# A nanobody at the tyrosine of an L,D-transpeptidase

A tyrosine lies on a strand of this target, an L,D-transpeptidase from a Clostridia bacterium, with isoleucines nearby and charged residues around them. All structures and effects on binding described here come from computer prediction, not from experiment.

The target, possibly one domain of the protein: MSRVVIQLSKAQLRIEKEDGTSLVFPVGVGRPDSPTRTGTFEIIGKETGVKRSAGTRTIYISMYGKICGIFGTAQARAVGRPTTRGCIAMLNKDIEVIYDMVDVGDMVEIIP

The starting nanobody: EVQLVESGGGLVQAGGSLRLSCVASGITVETKALAWYRQPPGNERDWVATILRSYSSVADSVKGRFTVSRDNAKNTLYLQMNSLEPEDTATYYCWDFLYDIWGQGTLVTVSS

Here is the predicted structure of the unmutated complex.
């Protein structure tokens, strides 16, 4: 079981495995006028073959019932800063790594 | 090409019921993250309901009155609306998260 924490102030996603190893990736987070919600959210689905943003993977999360997610992008300038309308962007190579480390029902913690 | 086509809107008296349909092509409703939104006159689109596989949720304002469901054989998403109130008057849209595709909308008018 992997623990996922997204820290908005750093525009980073950290994932920890049970064996104590951790990986850190830059992410795109919500812009100031459309901020990402903080909280602990459930992964409700995963998908490959995404067309939006030329992404290769999407991990769906429920933010108080509303669909959002962590989605892949080919745009390097989309990560490491507040570039989205509230969902989380990751480089395709990065989301491909975490995609295999998480499952439906896992929780994603989003903190300031 | 992904297309979503809503139908089933119309004029209904308060307290009444309607079932909206969203027929999809180019995607499979069984596996895709789909949502209903509504746009009241002169206002922005508001989230109404989410469905992804066995997960579903509705907005607090319609909880207990609206149910989202699908028929996989007909590739159709439904919104069952009961105990309709004048505040439910809006154009209702279905939306696919992955492709960011909206239907054309179907108008629901709830009269006193």
């Amino acid at each position: 079981m992997s623990r996922v924490v997204i820290q908005l102030s750093k525009a980073q996603l950290r994932i920890e495995k049970e064996d104590g190893t951790s990986l850190v990736f830059p992410v795109g987070v919500g812009r100031p006028d459309s901020p990402t919600r903080t909280g602990t959210f459930e992964i409700i689905g995963k998908e490959t073959g995404v067309k939006r943003s030329a992404g290769t993977r999407t991990i769906y999360i429920s933010m108080y019932g509303k669909i959002c997610g962590i989605f892949g992008t080919a745009q390097a300038r989309a990560v490491g800063r507040p570039t989205t309308r509230g969902c989380i962007a990751m480089l395709n190579k990065d989301i491909e790594v975490i995609y295999d480390m998480v499952d439906v029902g896992d929780m994603v913690e989003i903190i300031p | 090409e992904v297309q979503l086509v809503e139908s089933g809107g119309g004029l209904v008296q308060a307290g009444g019921s309607l079932r909206l349909s969203c027929v999809a092509s180019g995607i499979t409703v069984e596996t895709k993250a789909l949502a209903w939104y509504r746009q009241p006159p002169g206002n922005e689109r508001d989230w109404v309901a989410t469905i992804l596989r066995s997960y579903s949720s509705v907005a607090d304002s319609v909880k207990g009155r609206f149910t989202v469901s699908r028929d996989n054989a007909k590739n159709t998403l439904y919104l069952q609306m009961n105990s309709l109130e004048p505040e439910d008057t809006a154009t209702y849209y279905c939306w696919d998260f992955l492709y960011d595709i909206w239907g054309q909308g179907t108008l629901v008018t709830v009269s006193s």

Numbering runs sequentially along each chain, not by an antibody scheme. Swapped residues are always the nanobody's, and the residues they contact are the target's. Each trial modifies the working design, the best so far.

## CDR3 and the neighbouring loops

What does F97M/L98Y do? In CDR3, Phe97 rests against target Tyr60, Ile67, Cys68 and Cys87 and hydrogen-bonds through its backbone to Arg52, while Leu98 touches Val50. The predicted loss is large, with no reliable placement on the target. Flexible methionine may be a poor substitute for a flat ring.

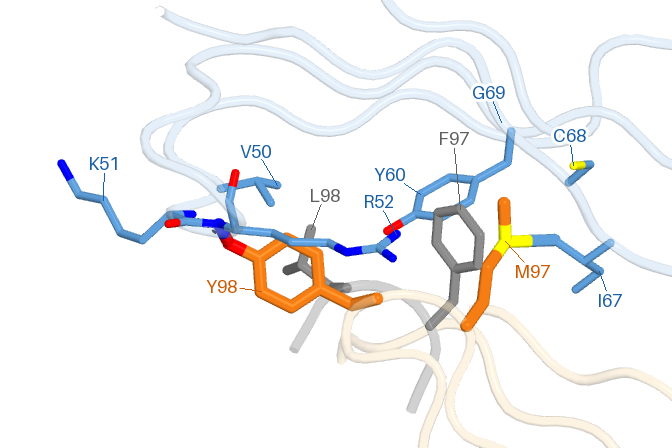
F97M/L98Y near target Val50, Tyr60 and Ile67, with old side chains gray, new ones orange and target residues blue. Each close-up shows one of several predicted models, with close polar atoms joined by dashes; only those that persist from model to model count as bonds in the text.

How does L34F/Y55W fare? Leu34 in CDR1 grazes Ile67, and Tyr55 in CDR2 lies against Ile44 and Ser62, hydrogen-bonding to the latter. The pair is expected to reduce affinity, and the binding geometry becomes uncertain. Tryptophan lacks tyrosine's hydroxyl, and either larger residue could crowd its surroundings.

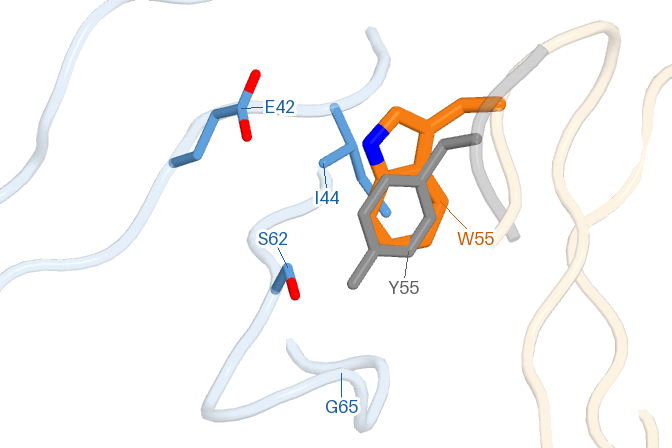
Y55W beside target Ile44 and Ser62.

And K32N/F97N, where CDR1's Lys32 forms a salt bridge with Glu47 and Phe97 covers Tyr60 and Ile67? This is a far poorer predicted binder, with no settled pose. Asparagine supplies neither the positive charge nor the broad nonpolar surface.

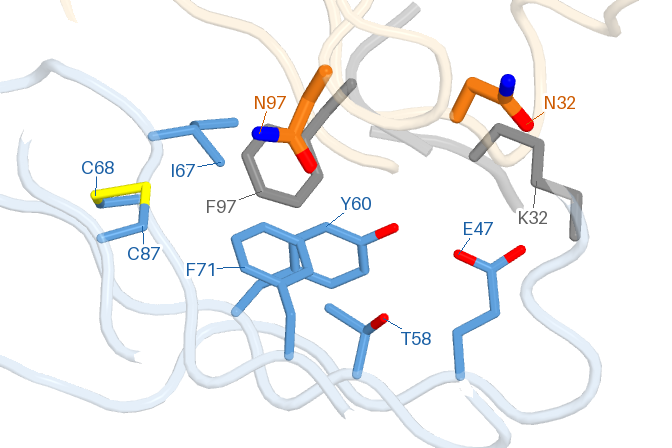
K32N/F97N near target Glu47, Tyr60 and Ile67.

What follows from F97D/L98R, which charges the residues facing Tyr60 and Val50? The change is predicted to be strongly deleterious, and no dependable complex emerges. Burying aspartate against nonpolar groups would mean a costly loss of its surrounding water.

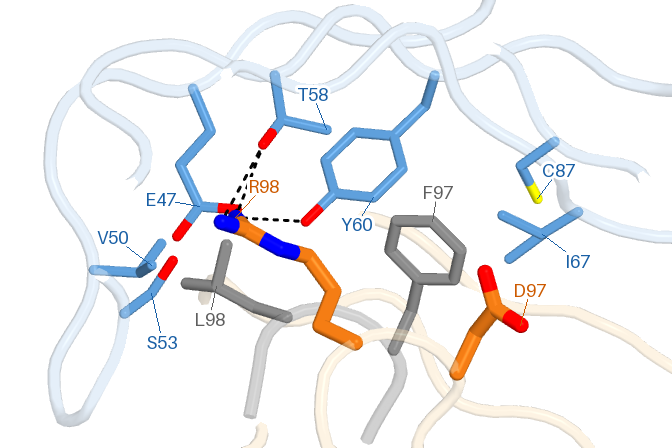
F97D/L98R near target Val50, Tyr60 and Ile67.

What about F97T/Y99K, replacing the ring on Tyr60 and the CDR3 tyrosine that leans on Lys51? Predicted affinity falls steeply, and the placement is unreliable. Threonine may be too small, and lysine could be repelled by target Lys51 and Arg52.

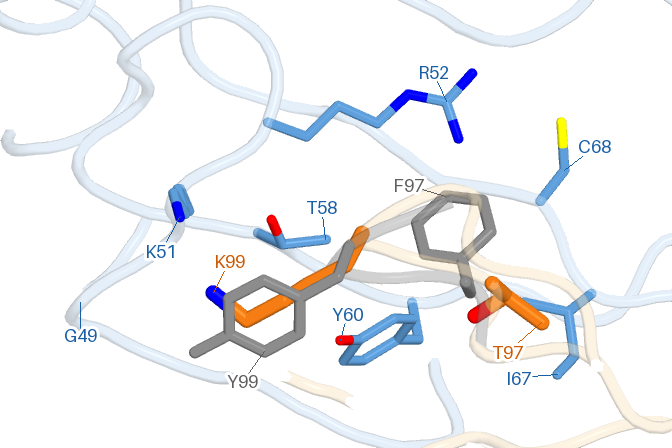
F97T/Y99K laid onto the earlier pose, near target Lys51, Arg52 and Tyr60.

## The surface around target Tyr60

How does L52M/L98W compare, given that CDR2's Leu52 touches Ile44 and Tyr60, and Leu98 touches Val50? It is a poorer predicted binder. Met52 keeps those contacts and adds Gly45, while Trp98 spreads over Glu47, Gly49, Val50, Lys51, Thr58 and Tyr60. However, Phe97 loses its hydrogen bond to Arg52, Asp100 stops resting on that arginine, and Ser57 leaves Gly65. The bulky ring may gain its contacts by displacing its neighbours.

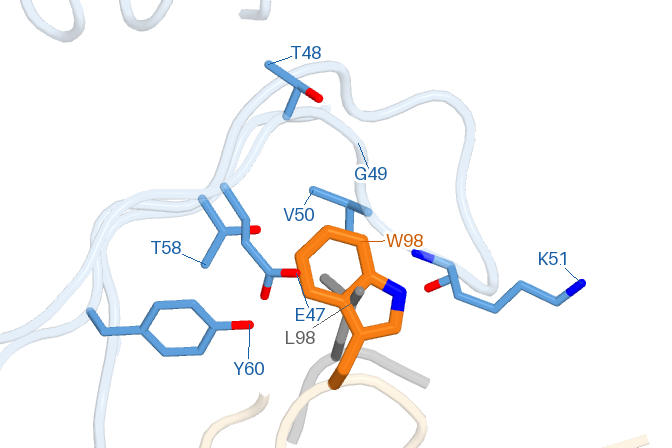
L98W among target Glu47, Val50, Lys51 and Tyr60.

What happens with A33L/F97V, when CDR1's Ala33 and Phe97 both touch Tyr60 and Ile67? A large predicted loss follows, without a trustworthy pose. Extra bulk at 33 seemingly cannot make up for less at 97.

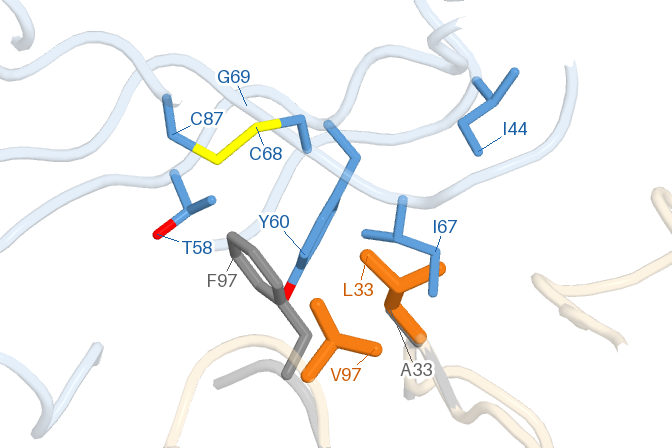
A33L/F97V laid onto the earlier pose, near target Tyr60 and Ile67.

Does A33I/F97M, at the same contacts with Tyr60 and Ile67, behave differently? It too is expected to reduce affinity sharply, and its docking is uncertain. Both new residues are hydrophobic, so shape probably matters here as well.

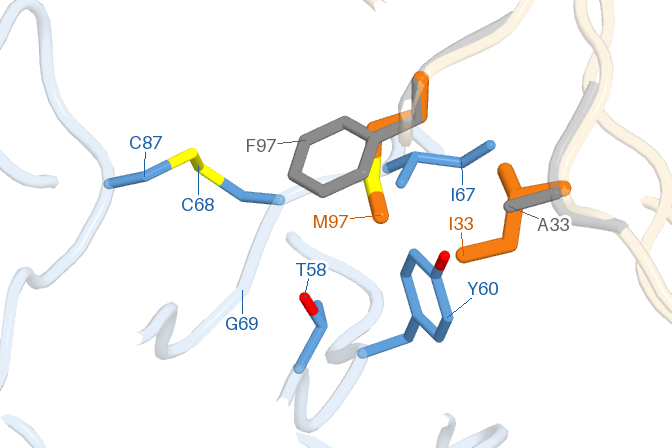
A33I/F97M laid onto the earlier pose, near target Tyr60 and Ile67.

What of L34V/F97S, shrinking both the residue that brushes Ile67 and the ring that covers it? The variant is a much poorer predicted binder, with no clear binding mode. Serine would leave most of the ring's space empty.

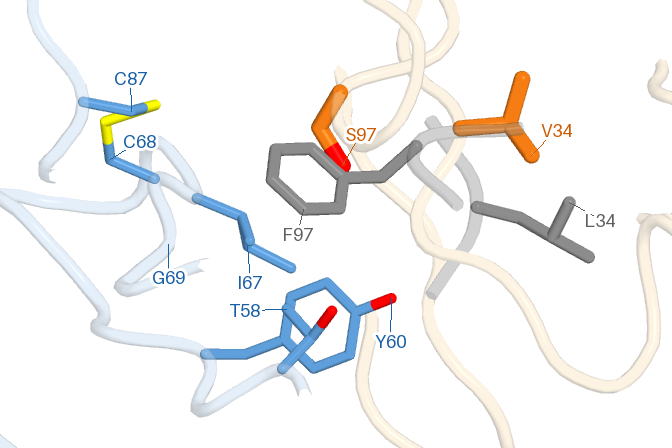
L34V/F97S near target Tyr60, Ile67 and Cys68.

Where does F97T/L98K lead, changing the contacts with Tyr60 and Val50? The predicted loss is again large and the pose unresolved. Both swaps exchange nonpolar surface for groups that prefer water.

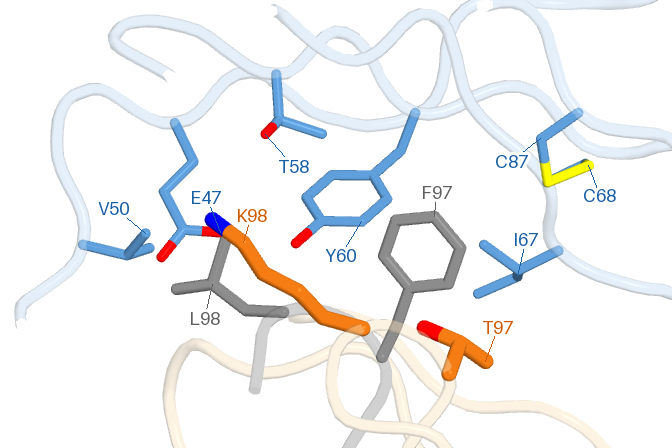
F97T/L98K near target Val50, Tyr60 and Ile67.

How does F97R/L98N do against that same Tyr60 and Val50 surface? It is predicted to be highly deleterious and finds no convincing position. Arginine has a flat end, but its charge probably suits this patch poorly.

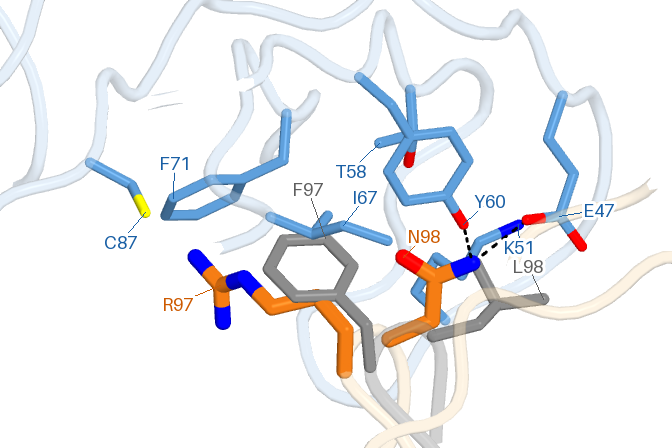
F97R/L98N near target Glu47, Tyr60 and Ile67.

What results from F97L/L98T, replacing the ring on Tyr60, Ile67 and the cysteines, and the leucine on Val50? This is a predicted loss, though a milder one. Leu97 holds Tyr60 and Ile67 but not the cysteines, Thr98 hydrogen-bonds to Tyr60, and Asp100 loses its salt bridge to Arg52. Leucine appears to fill only part of the ring's role. None of these swaps is carried forward.

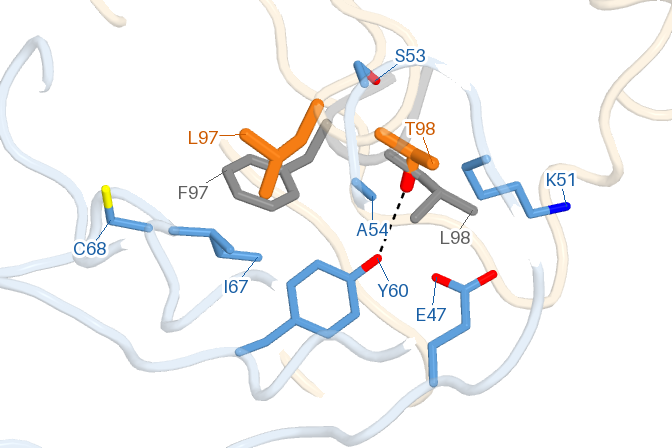
F97L/L98T beside target Tyr60, Ile67 and Cys68.

## Target Tyr60 and the basic loop

What does A33P/Y99E bring, with Ala33 on Tyr60 and Ile67, and Tyr99 on Lys51? The pair is expected to enhance affinity and enters the working design. Pro33 keeps alanine's contacts, and Glu99 takes over the Arg52 salt bridge from Asp100. Phe97 loses its backbone hydrogen bond but reaches Phe71, and Leu98 shifts onto Tyr60. Proline may stiffen CDR1 while glutamate complements the basic loop, although their contributions cannot be separated.

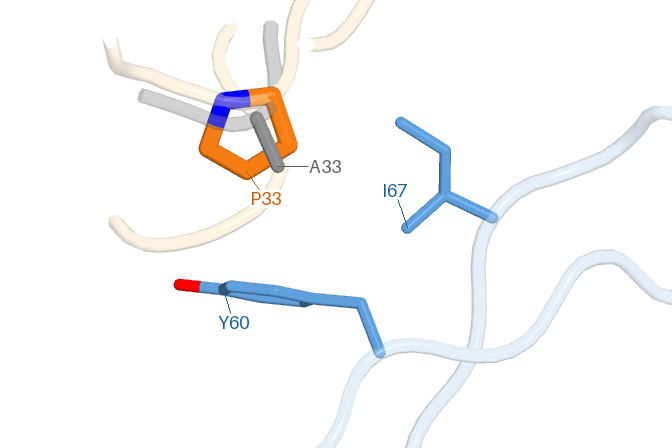
A33P against target Tyr60 and Ile67.

What about R53G/L98A, where CDR2's Arg53 has no lasting contact and Leu98 now touches Tyr60? The predicted gain is large, and both swaps are kept. Gly53 also stays clear of the target, Ala98 touches Val50, and Glu99 now lies against Lys51 and hydrogen-bonds to its backbone. A smaller residue at 98 may let CDR3 settle closer, though glycine could also help by relaxing CDR2.

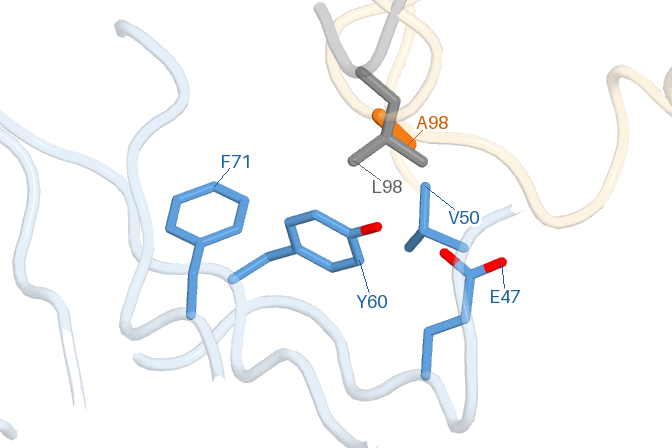
L98A near target Val50 and Tyr60.

## CDR2 and the target's strands

How does L52M/S56R fare, with Leu52 now on Ile44, Gly45 and Tyr60, and CDR2's Ser56 lacking a steady partner? It is predicted to be beneficial and becomes the working design. Met52 keeps the same partners, Arg56 finds none, and Tyr55 additionally reaches Glu42. These contacts do little to explain the gain, but they suggest that the earlier L52M/L98W loss owed more to tryptophan.

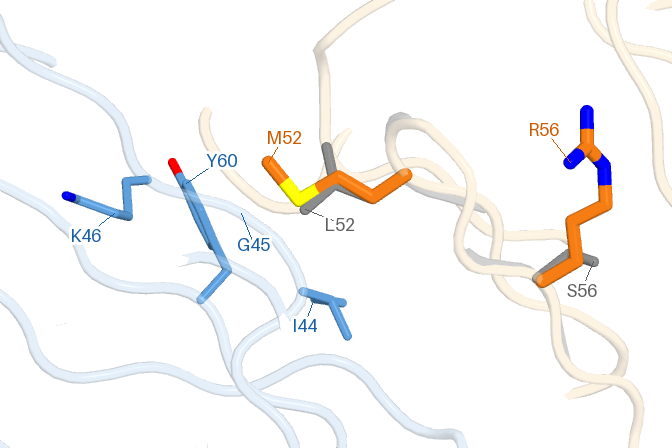
L52M/S56R with target Ile44, Gly45 and Tyr60.

What comes of Y55W/A98S? Tyr55 touches Glu42 and Ile44 and hydrogen-bonds to Ser62, while Ala98 now rests on Tyr60 with a backbone hydrogen bond to Arg52. The result is a far poorer predicted binder. Trp55 touches Ile44, Ser62 and Gly65, and Ser98 touches Val50 and Tyr60, but both hydrogen bonds and the Glu42 contact vanish, which plausibly explains the drop.

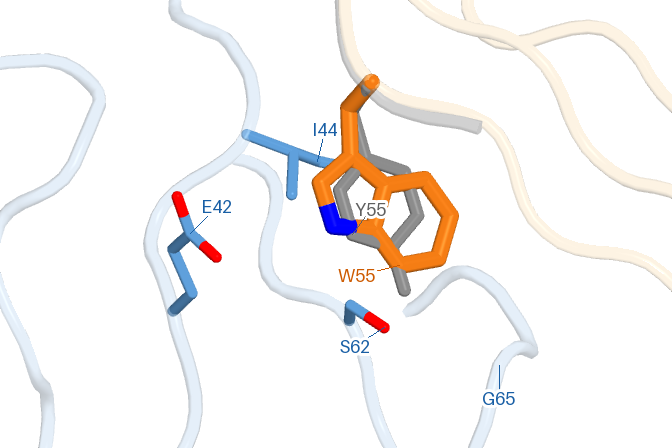
Y55W among target Glu42, Ile44, Ser62 and Gly65.

And Y55I/A98Q, at those same residues bonded to Ser62 and Arg52? It is expected to reduce affinity greatly, leaving the pose in doubt. Isoleucine's side chain cannot hydrogen-bond, and glutamine may be too long for position 98.

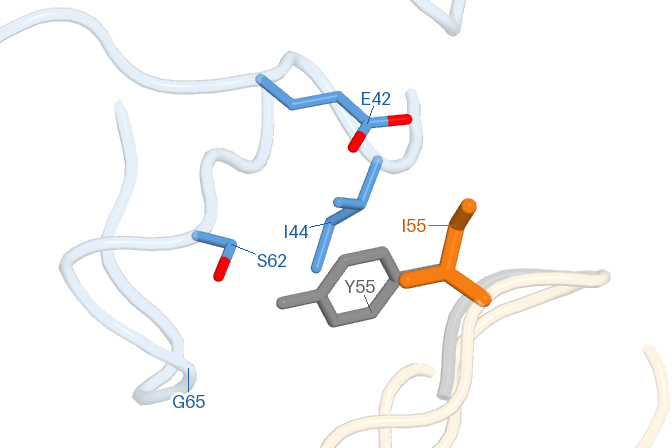
Y55I laid onto the earlier pose, near target Ile44 and Ser62.

What does T50I/A98G do, when CDR2's Thr50 touches Ile67 and hydrogen-bonds to the Gly65 backbone, and Ala98 meets Tyr60 and Arg52? It brings a large predicted loss. Ile50 lies against Lys66 and Ile67 without the hydrogen bond, and Gly98 only skims Val50, Arg52 and Tyr60. Lys32 lies closer against Glu47, but Tyr55 leaves Glu42, and Glu99 nears the like-charged Glu47. A lost polar anchor and a looser CDR3 could both contribute.

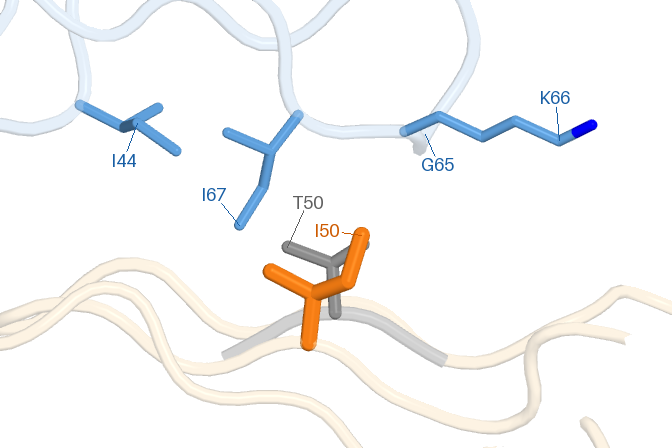
T50I beside target Gly65, Lys66 and Ile67.

## The whole interface

The best design carries A33P/L52M/R53G/S56R/L98A/Y99E. It is a far better predicted binder than the start, with a confidently modelled interface.

Its sequence: EVQLVESGGGLVQAGGSLRLSCVASGITVETKPLAWYRQPPGNERDWVATIMGSYRSVADSVKGRFTVSRDNAKNTLYLQMNSLEPEDTATYYCWDFAEDIWGQGTLVTVSS

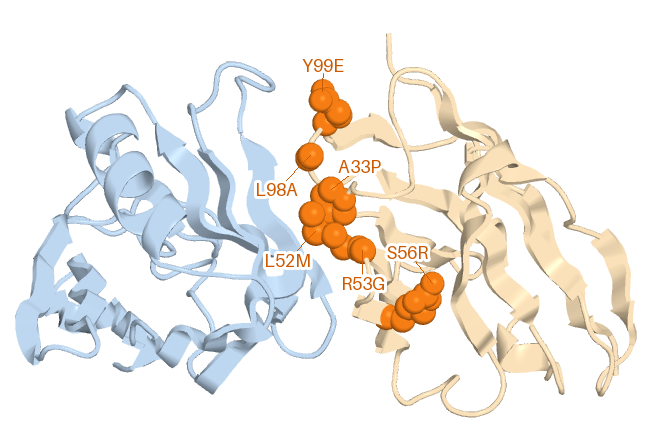
The final complex, with the target pale blue, the nanobody pale orange and the changed side chains as orange spheres.

## What this target wants

Because the swaps come in pairs, preferences at single positions are inferences. The predictions favor nonpolar cover for target Tyr60 and Ile67, centred on nanobody Phe97, which also reaches Cys68 and Phe71. Every trial replacing that ring is predicted to be deleterious. Around it they favor compact Pro33, small Ala98 with its backbone bonded to Arg52, and Met52 stretching toward Ile44.

At the rim, the favored design uses nanobody Tyr55 to hydrogen-bond to Ser62, Thr50 to bond to the Gly65 backbone, and Lys32 to pair with Glu47, while framework Trp47 rests on Gly65 and Lys66. Glu99 suits the basic loop and arrives with a predicted gain, though it is not among the final steady contacts.

The predictions argue against small, polar or charged residues at 97, large branched ones at 33, bulk at 98, and giving up the hydroxyls at 50 and 55.